# Minibinder design review: GGDEF domain-containing protein

The target is a GGDEF domain-containing protein from Aeromonas.

Target sequence: MLKHMVSELLRHCDSLCRLVRWGGEEFVLVCLHYDEGRAAALAERLRGALEGYRHWPLGLGITASFGVAERRKDSLEQALKRADEALYQAKQNGRNRVEVAPD

Starting binder sequence: MLVFLKKKLGKFWKEIKNGKVVFVGVGFDFDNEEITLEEKEEAYEDNLFDLREMLEEGDLTPDERKAIEEYIKNVEKKLEEVKKRKAAN

Co-folded model of the target and the binder:
Amino acid sequence: MLKHMVSELLRHCDSLCRLVRWGGEEFVLVCLHYDEGRAAALAERLRGALEGYRHWPLGLGITASFGVAERRKDSLEQALKRADEALYQAKQNGRNRVEVAPD
Amino acid sequence: MLVFLKKKLGKFWKEIKNGKVVFVGVGFDFDNEEITLEEKEEAYEDNLFDLREMLEEGDLTPDERKAIEEYIKNVEKKLEEVKKRKAAN
């Protein structure tokens, strides 16, 4: 299951991105040289691709939630935390959505 | 946990450390707990293996070592919870 989802995510990413498993069902996508707008557009493309994927076993509807945070003048730790908080908001606001961190 | 990302990303880490980067957190919206429990168990076991190897390498400061040890305890607790749920199913 997760292997197919990871493969689908990776089909849409270029060589400037790396996907790292962060926990059981959570990942972080690290996008070098992206700005917030480009990363949000990628996240929306990924969201749509998963929502429309028709090869899920037993007809299960699988979606993903995304939290986007550009590192600006804060530390990498702070930017990661903002991305995680935005992801949490995406899940709280109904799942199957992209949230961009304020700031 | 930047120490974890540093280890996982290798050479890529050098480029993001002082560069322009965006993080995208990704969480799958599973509603089938049995599938996620198997995947979570494997992920937590892989995490523990990596974290324990980081401790054995000996290139950590005392503060980094403490942070990794606390992370290990948290992951061990989560793994035990997953194993209990799997046994109940």

All structures and binding effects described here are computed predictions, not experimental measurements.

## Trial 1: A43G

A43G leaves the design a stronger predicted binder, and it becomes the incumbent. In binder helix 3, A43 rests against target G24. Glycine only grazes target R21, G23 and G24, while binder Y44 gains contact with target G23. Removing the methyl group probably lets the helix settle against this glycine-rich target loop.

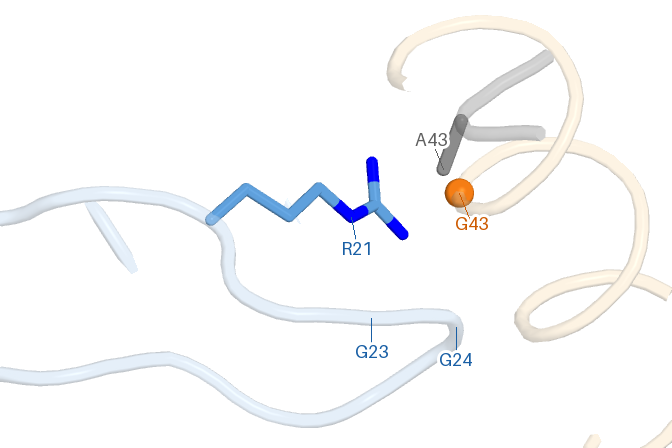
A43G beside target R21, G23 and G24, with the old side chain gray, the new one orange and target residues blue. Only one of the repeated predictions is pictured each time, with dashes for its possible hydrogen bonds; a bond that most other predictions lack is treated as absent in the text.

## Trial 2: K17W

The predicted outcome of K17W is no real change in binding, so the incumbent stays. This helix 2 position keeps its backbone hydrogen bond to target R71, and the indole adds contact with target L76. The extra hydrophobic contact brings no evident benefit.

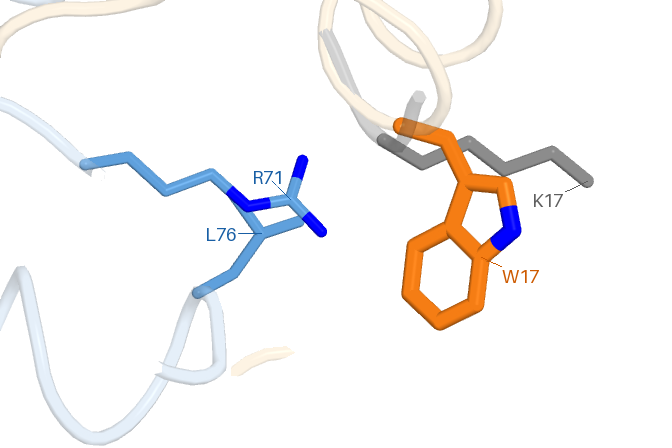
K17W with target R71 and L76.

## Trial 3: K17V, V22I, I35F, G43Y

Predicted affinity for the K17V, V22I, I35F and G43Y variant goes down, and it is dropped. Binder V17 and F35 keep their predecessors' contacts, and I22 adds target A69. Y43 lies against target R21 through G24, while binder D29 loses its salt bridge to target R95. Restoring bulk at position 43 is a plausible cause, but no edit is isolated.

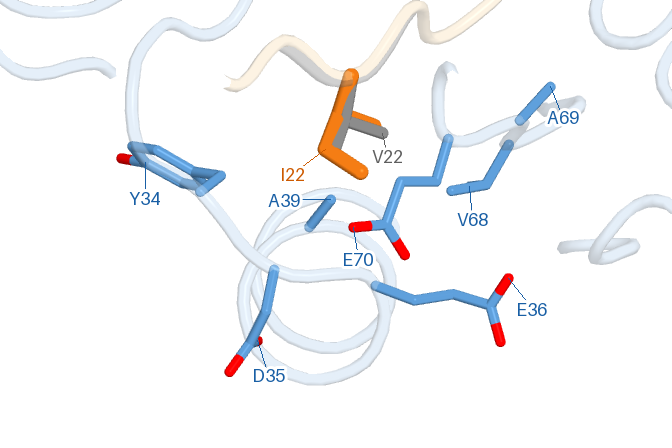
V22I among target Y34, D35, A39, A69 and E70.

## Trial 4: L5R, F12Y, K20R, F30P

With L5R, F12Y, K20R and F30P in place, the binder is predicted to fall far short of the incumbent, which stays. Binder L5 touches target V20, W22 and L80, whereas arginine finds no lasting partner. Y12 keeps target R18 but loses L16, V30 and L32, and P30 gives up target L2 and M5. R20 trades packing against target H33 and Y34 for a salt bridge to E70. The combined loss of hydrophobic contact probably outweighs that new charge pair.

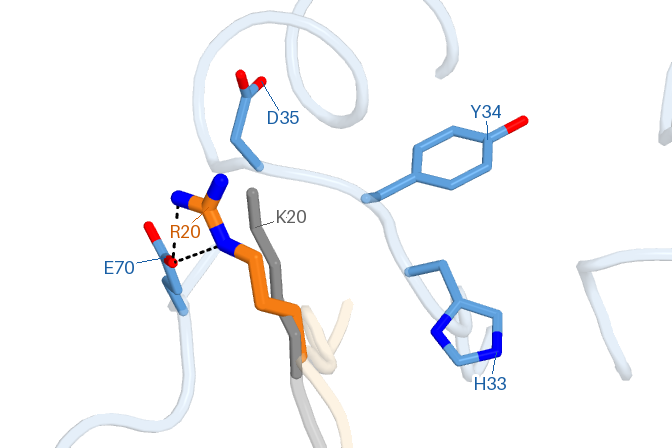
K20R with target H33, Y34, D35 and E70.

## Trial 5: N47L

N47L makes for a stronger predicted binder and is carried forward. In helix 3, asparagine only brushes target R21, W22 and G23, while leucine sits against W22 and G23. A nonpolar side chain likely suits the target's indole better than an amide does. The gain comes even though binder D29 loses hydrogen bonds to target T63, A64 and N96.

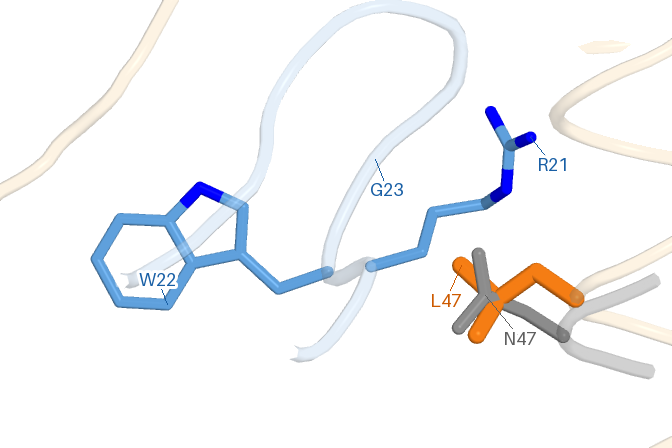
N47L with target R21, W22 and G23.

## Trial 6: G43A

The computed outcome of G43A is a loss of binding, so glycine stays. Alanine presses against target R21, replacing glycine's light contact with R21, G23 and G24. Binder D29 recovers hydrogen bonds to target T63 and A64, but that does not compensate. Together with trial 1, this suggests that even a methyl group hinders the fit here.

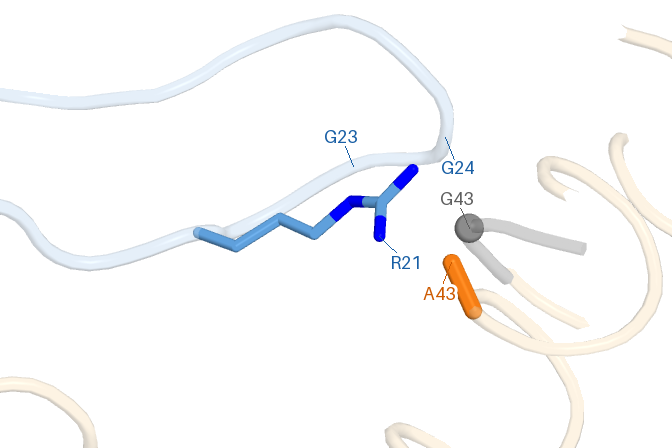
G43A with target R21, G23 and G24.

## Trial 7: L2W, V22Y, G27F, D29E

Predicted affinity for the L2W, V22Y, G27F and D29E variant drops steeply, and none of the edits is kept. Binder W2 exchanges target L76 for W22. Along the binder strand, the backbone partners shift: position 22 moves from target C31 to H33, 27 from S65 to G67, and 29 from T63 to S65. This slipped register may explain the loss despite the broad contacts of binder F27, though the responsible edit is unknown.

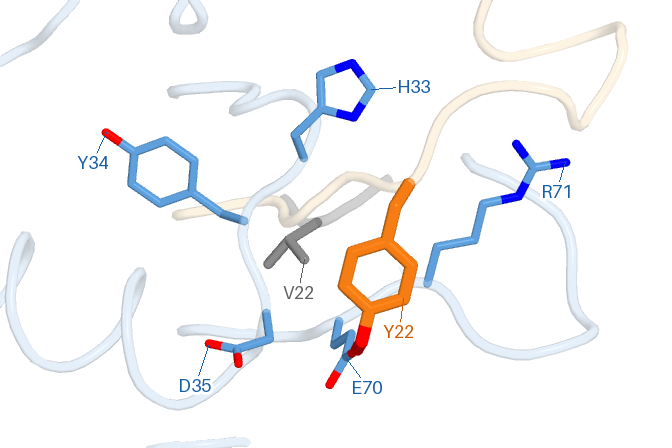
V22Y with target H33, Y34, D35 and E70, the old binder overlaid on the new pose.

## Trial 8: I16V, K17E, G27K, Y71R

With I16V, K17E, G27K and Y71R in place, the binder outperforms the incumbent in predicted binding and replaces it. Binder K27 keeps the backbone bond to target S65, forms a salt bridge with E25 and reaches E26, L87 and K91. V16 loses target V30, E17 only skims target R71 and L76, and binder R71 preserves tyrosine's hydrogen bond to the target W22 backbone. The salt bridge is an appealing explanation, but this trial cannot separate the edits.

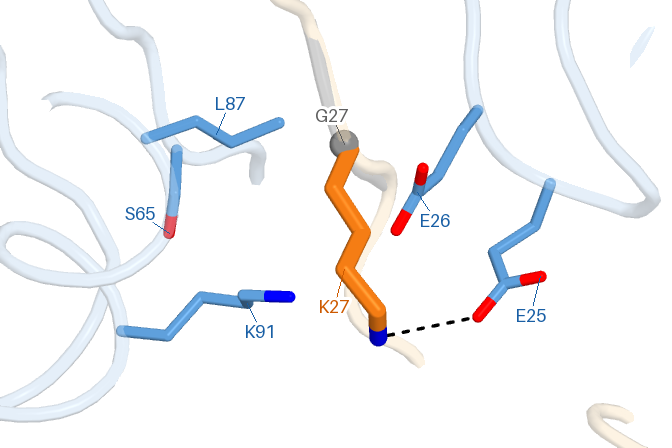
G27K with target E25, E26, S65, L87 and K91.

## Trial 9: V26W

V26W leaves the design a much weaker predicted binder and is discarded. Valine fits against target F27 and F66, and tryptophan additionally reaches target L19 and L46. However, binder F28 loses its backbone pairing with target E25, and binder V24 loses target L29. The indole appears too large to fit without disturbing the strand.

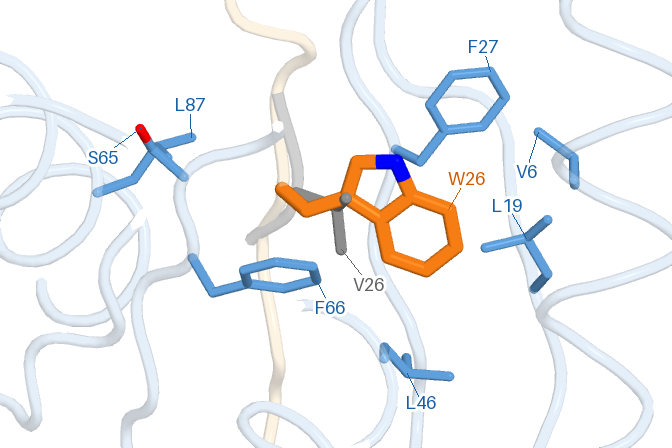
V26W among target L19, F27, L46 and F66.

## Trial 10: M1S, E15S, V26I, T36M

The modelled outcome of M1S, E15S, V26I and T36M is a gain in binding, and all are carried forward. Binder I26 retains target F27 and F66, and S15 retains target L32. Position 1 shifts its faint contact from target W22 to E77, and position 36 has no stable partner before or after. Elsewhere, binder K27 adds a salt bridge to target E26. Isoleucine preserves the beta branching that suits a strand, but the contacts do not clearly explain the gain.

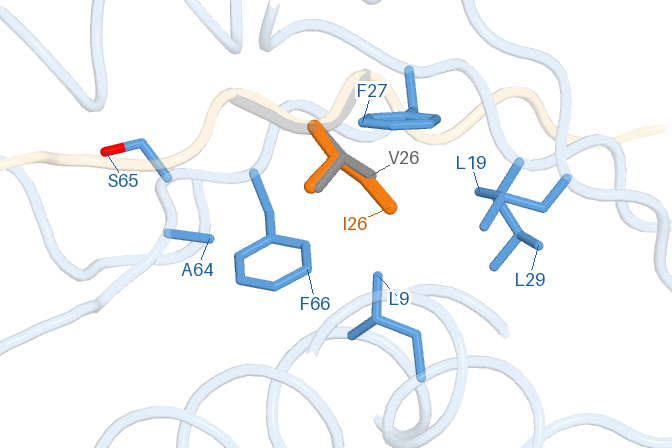
V26I among target L19, F27, L29 and F66.

## Trial 11: V16L, K27L, D29E, E39Q

Predicted affinity for the V16L, K27L, D29E and E39Q variant stays about the same, and the incumbent remains. Binder L27 keeps lysine's packing without the salt bridges to target E25 and E26. L16 trades target L76 for L32, and Q39 still meets target M1 and L2. E29 stays paired with target T63, so D29E does not necessarily cause the slip seen in trial 7.

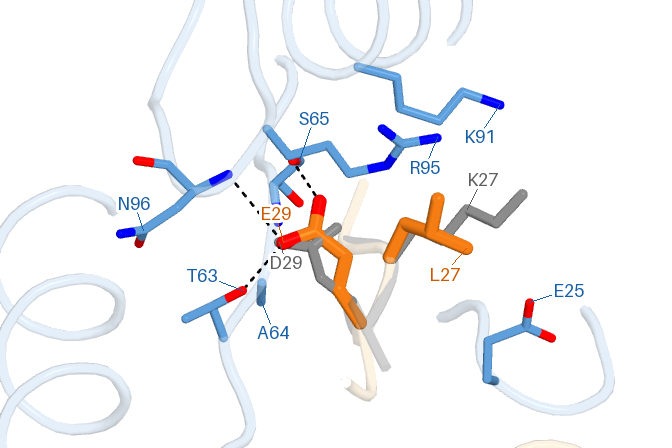
D29E and K27L with target E25, T63, S65, K91 and R95.

## Trial 12: V21M, V22L, E39F, R71I

With V21M, V22L, E39F and R71I in place, the binder is predicted to underperform the incumbent by a wide margin, and the edits are dropped. Binder M21 adds target L76, and L22 adds target A69. F39 touches more of the target but forfeits glutamate's hydrogen bonds to the backbone of target M1 and L2, while I71 loses the bond to target W22. Those polar losses may matter, as may losing beta branching at binder positions 21 and 22.

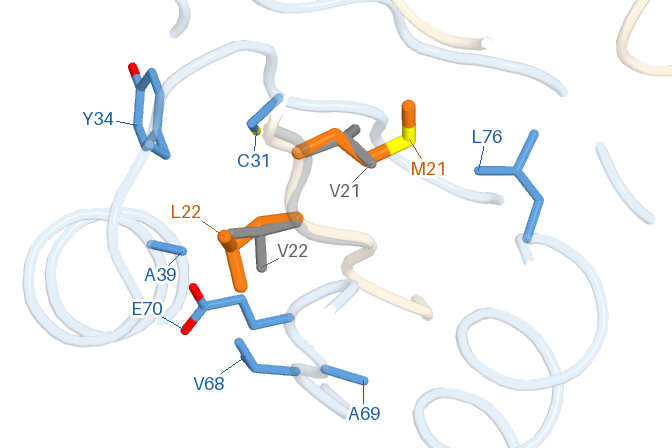
V22L and V21M with target Y34, A39, A69, E70 and L76.

## Trial 13: F4Y

F4Y leaves an about equally good predicted binder and is not adopted. Either ring in helix 1 lies against target V20 and W22. The hydroxyl adds a hydrogen bond to the target R21 backbone, which may only repay the cost of removing that group from water.

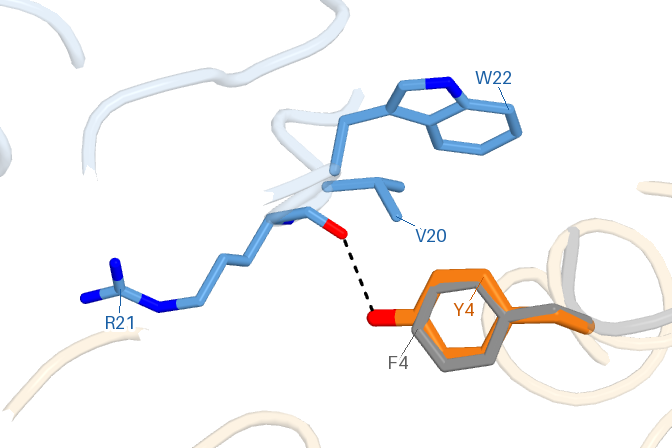
F4Y with target V20, R21 and W22.

## Trial 14: D31H

The expected outcome of D31H is essentially unchanged binding, so aspartate stays. This binder loop residue swaps a salt bridge with target R95 for packing against target G61 and a hydrogen bond to its backbone. The two arrangements may be of similar value, or both may contribute little.

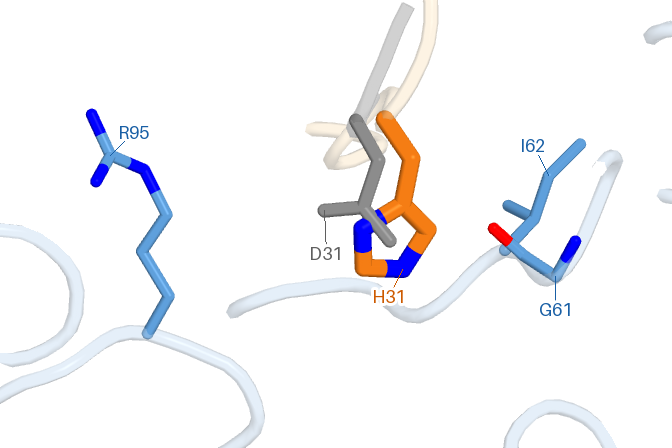
D31H with target G61, I62 and R95.

## Trial 15: R71F

Predicted affinity for the R71F variant holds roughly level, and the incumbent stands. In binder helix 4, arginine donates a hydrogen bond to the target W22 backbone, whereas phenylalanine makes only glancing contact with W22. That bond seems dispensable, so its loss alone is unlikely to explain trial 12.

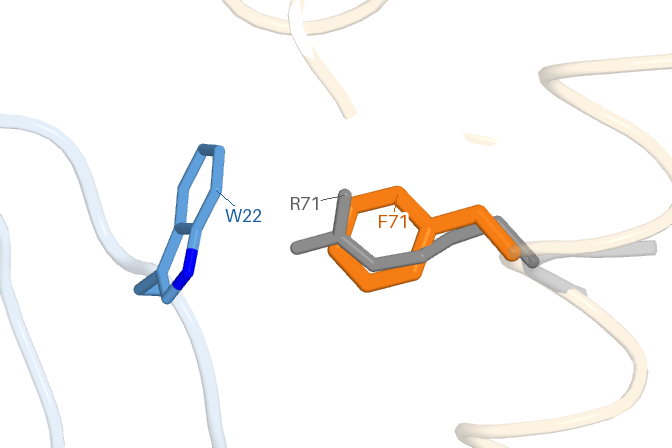
Binder edit R71F beside target W22.

## Trial 16: I26V, K27G, K40I, R71F

With I26V, K27G, K40I and R71F in place, the binder roughly matches the incumbent in predicted binding and does not replace it. Binder V26 retains target F27 and F66, and F71 again just brushes target W22. G27 keeps only the backbone bond to target S65, and I40 touches target E25 without lysine's charge. The salt bridges to target E25 and E26 thus appear unnecessary, unless the edits offset one another.

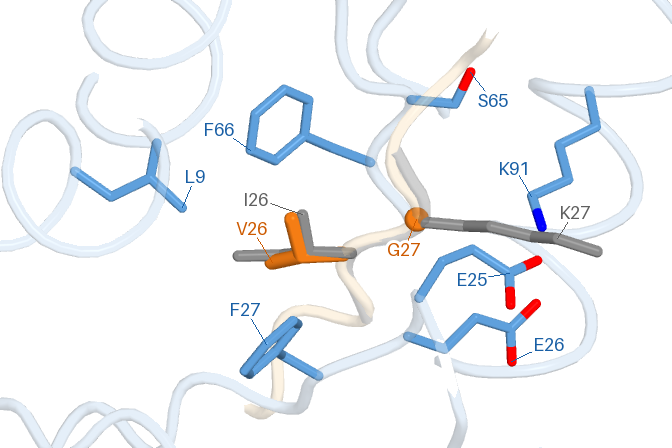
I26V and K27G with target E25, E26, F27, S65 and F66.

## Trial 17: K27G

K27G alone leaves a comparable predicted binder, so lysine stays. Glycine preserves the backbone bond to target S65 but loses all side-chain contacts, including the salt bridges to target E25 and E26. Relief of repulsion from target K91 may compensate, as may a new salt bridge between binder D29 and target R95. This cautions against crediting G27K alone for trial 8.

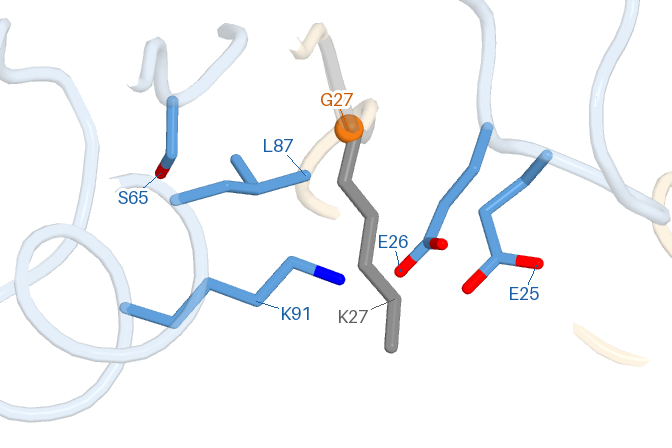
K27G with target E25, E26, S65, L87 and K91.

## The final design and what the target favors

The best design is the incumbent from trial 10, carrying M1S, E15S, I16V, K17E, V26I, G27K, T36M, A43G, N47L and Y71R. It is predicted to bind far better than the start, and its interface is modelled with confidence.

Final binder sequence: SLVFLKKKLGKFWKSVENGKVVFVGIKFDFDNEEIMLEEKEEGYEDLLFDLREMLEEGDLTPDERKAIEERIKNVEKKLEEVKKRKAAN

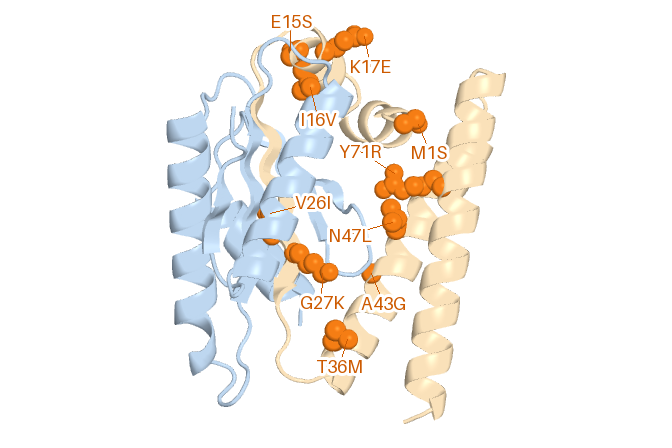
The final complex, with the target pale blue, the binder pale orange and side chains that differ from the start as orange spheres.

The predictions favor a binder strand, positions 21 to 29, paired in register between target F27 to C31 and T63 to R71. The best design keeps valines at 21, 22 and 24, phenylalanines at 23 and 28, and an acidic residue at 29. Position 26 suits valine or isoleucine against target F27 and F66.

Around the strand, the favored designs retain hydrophobic binder L5 and F12 and an aromatic ring at 4, covering target V20, W22 and L32, although L5 and F12 are tested only in a group. The clearest single-edit preferences are glycine at 43 and leucine at 47, facing the target's W22 to G24 loop.

Binder positions 17, 27, 31 and 71 tolerate the single edits tried, and an added salt bridge or hydrogen bond does not reliably raise predicted affinity. The predictions argue against a side chain at 43 or tryptophan at 26, and against combinations that strip hydrophobic contacts, shift the strand register, or enlarge the valines at 21 and 22 while removing the polar side chain at 39.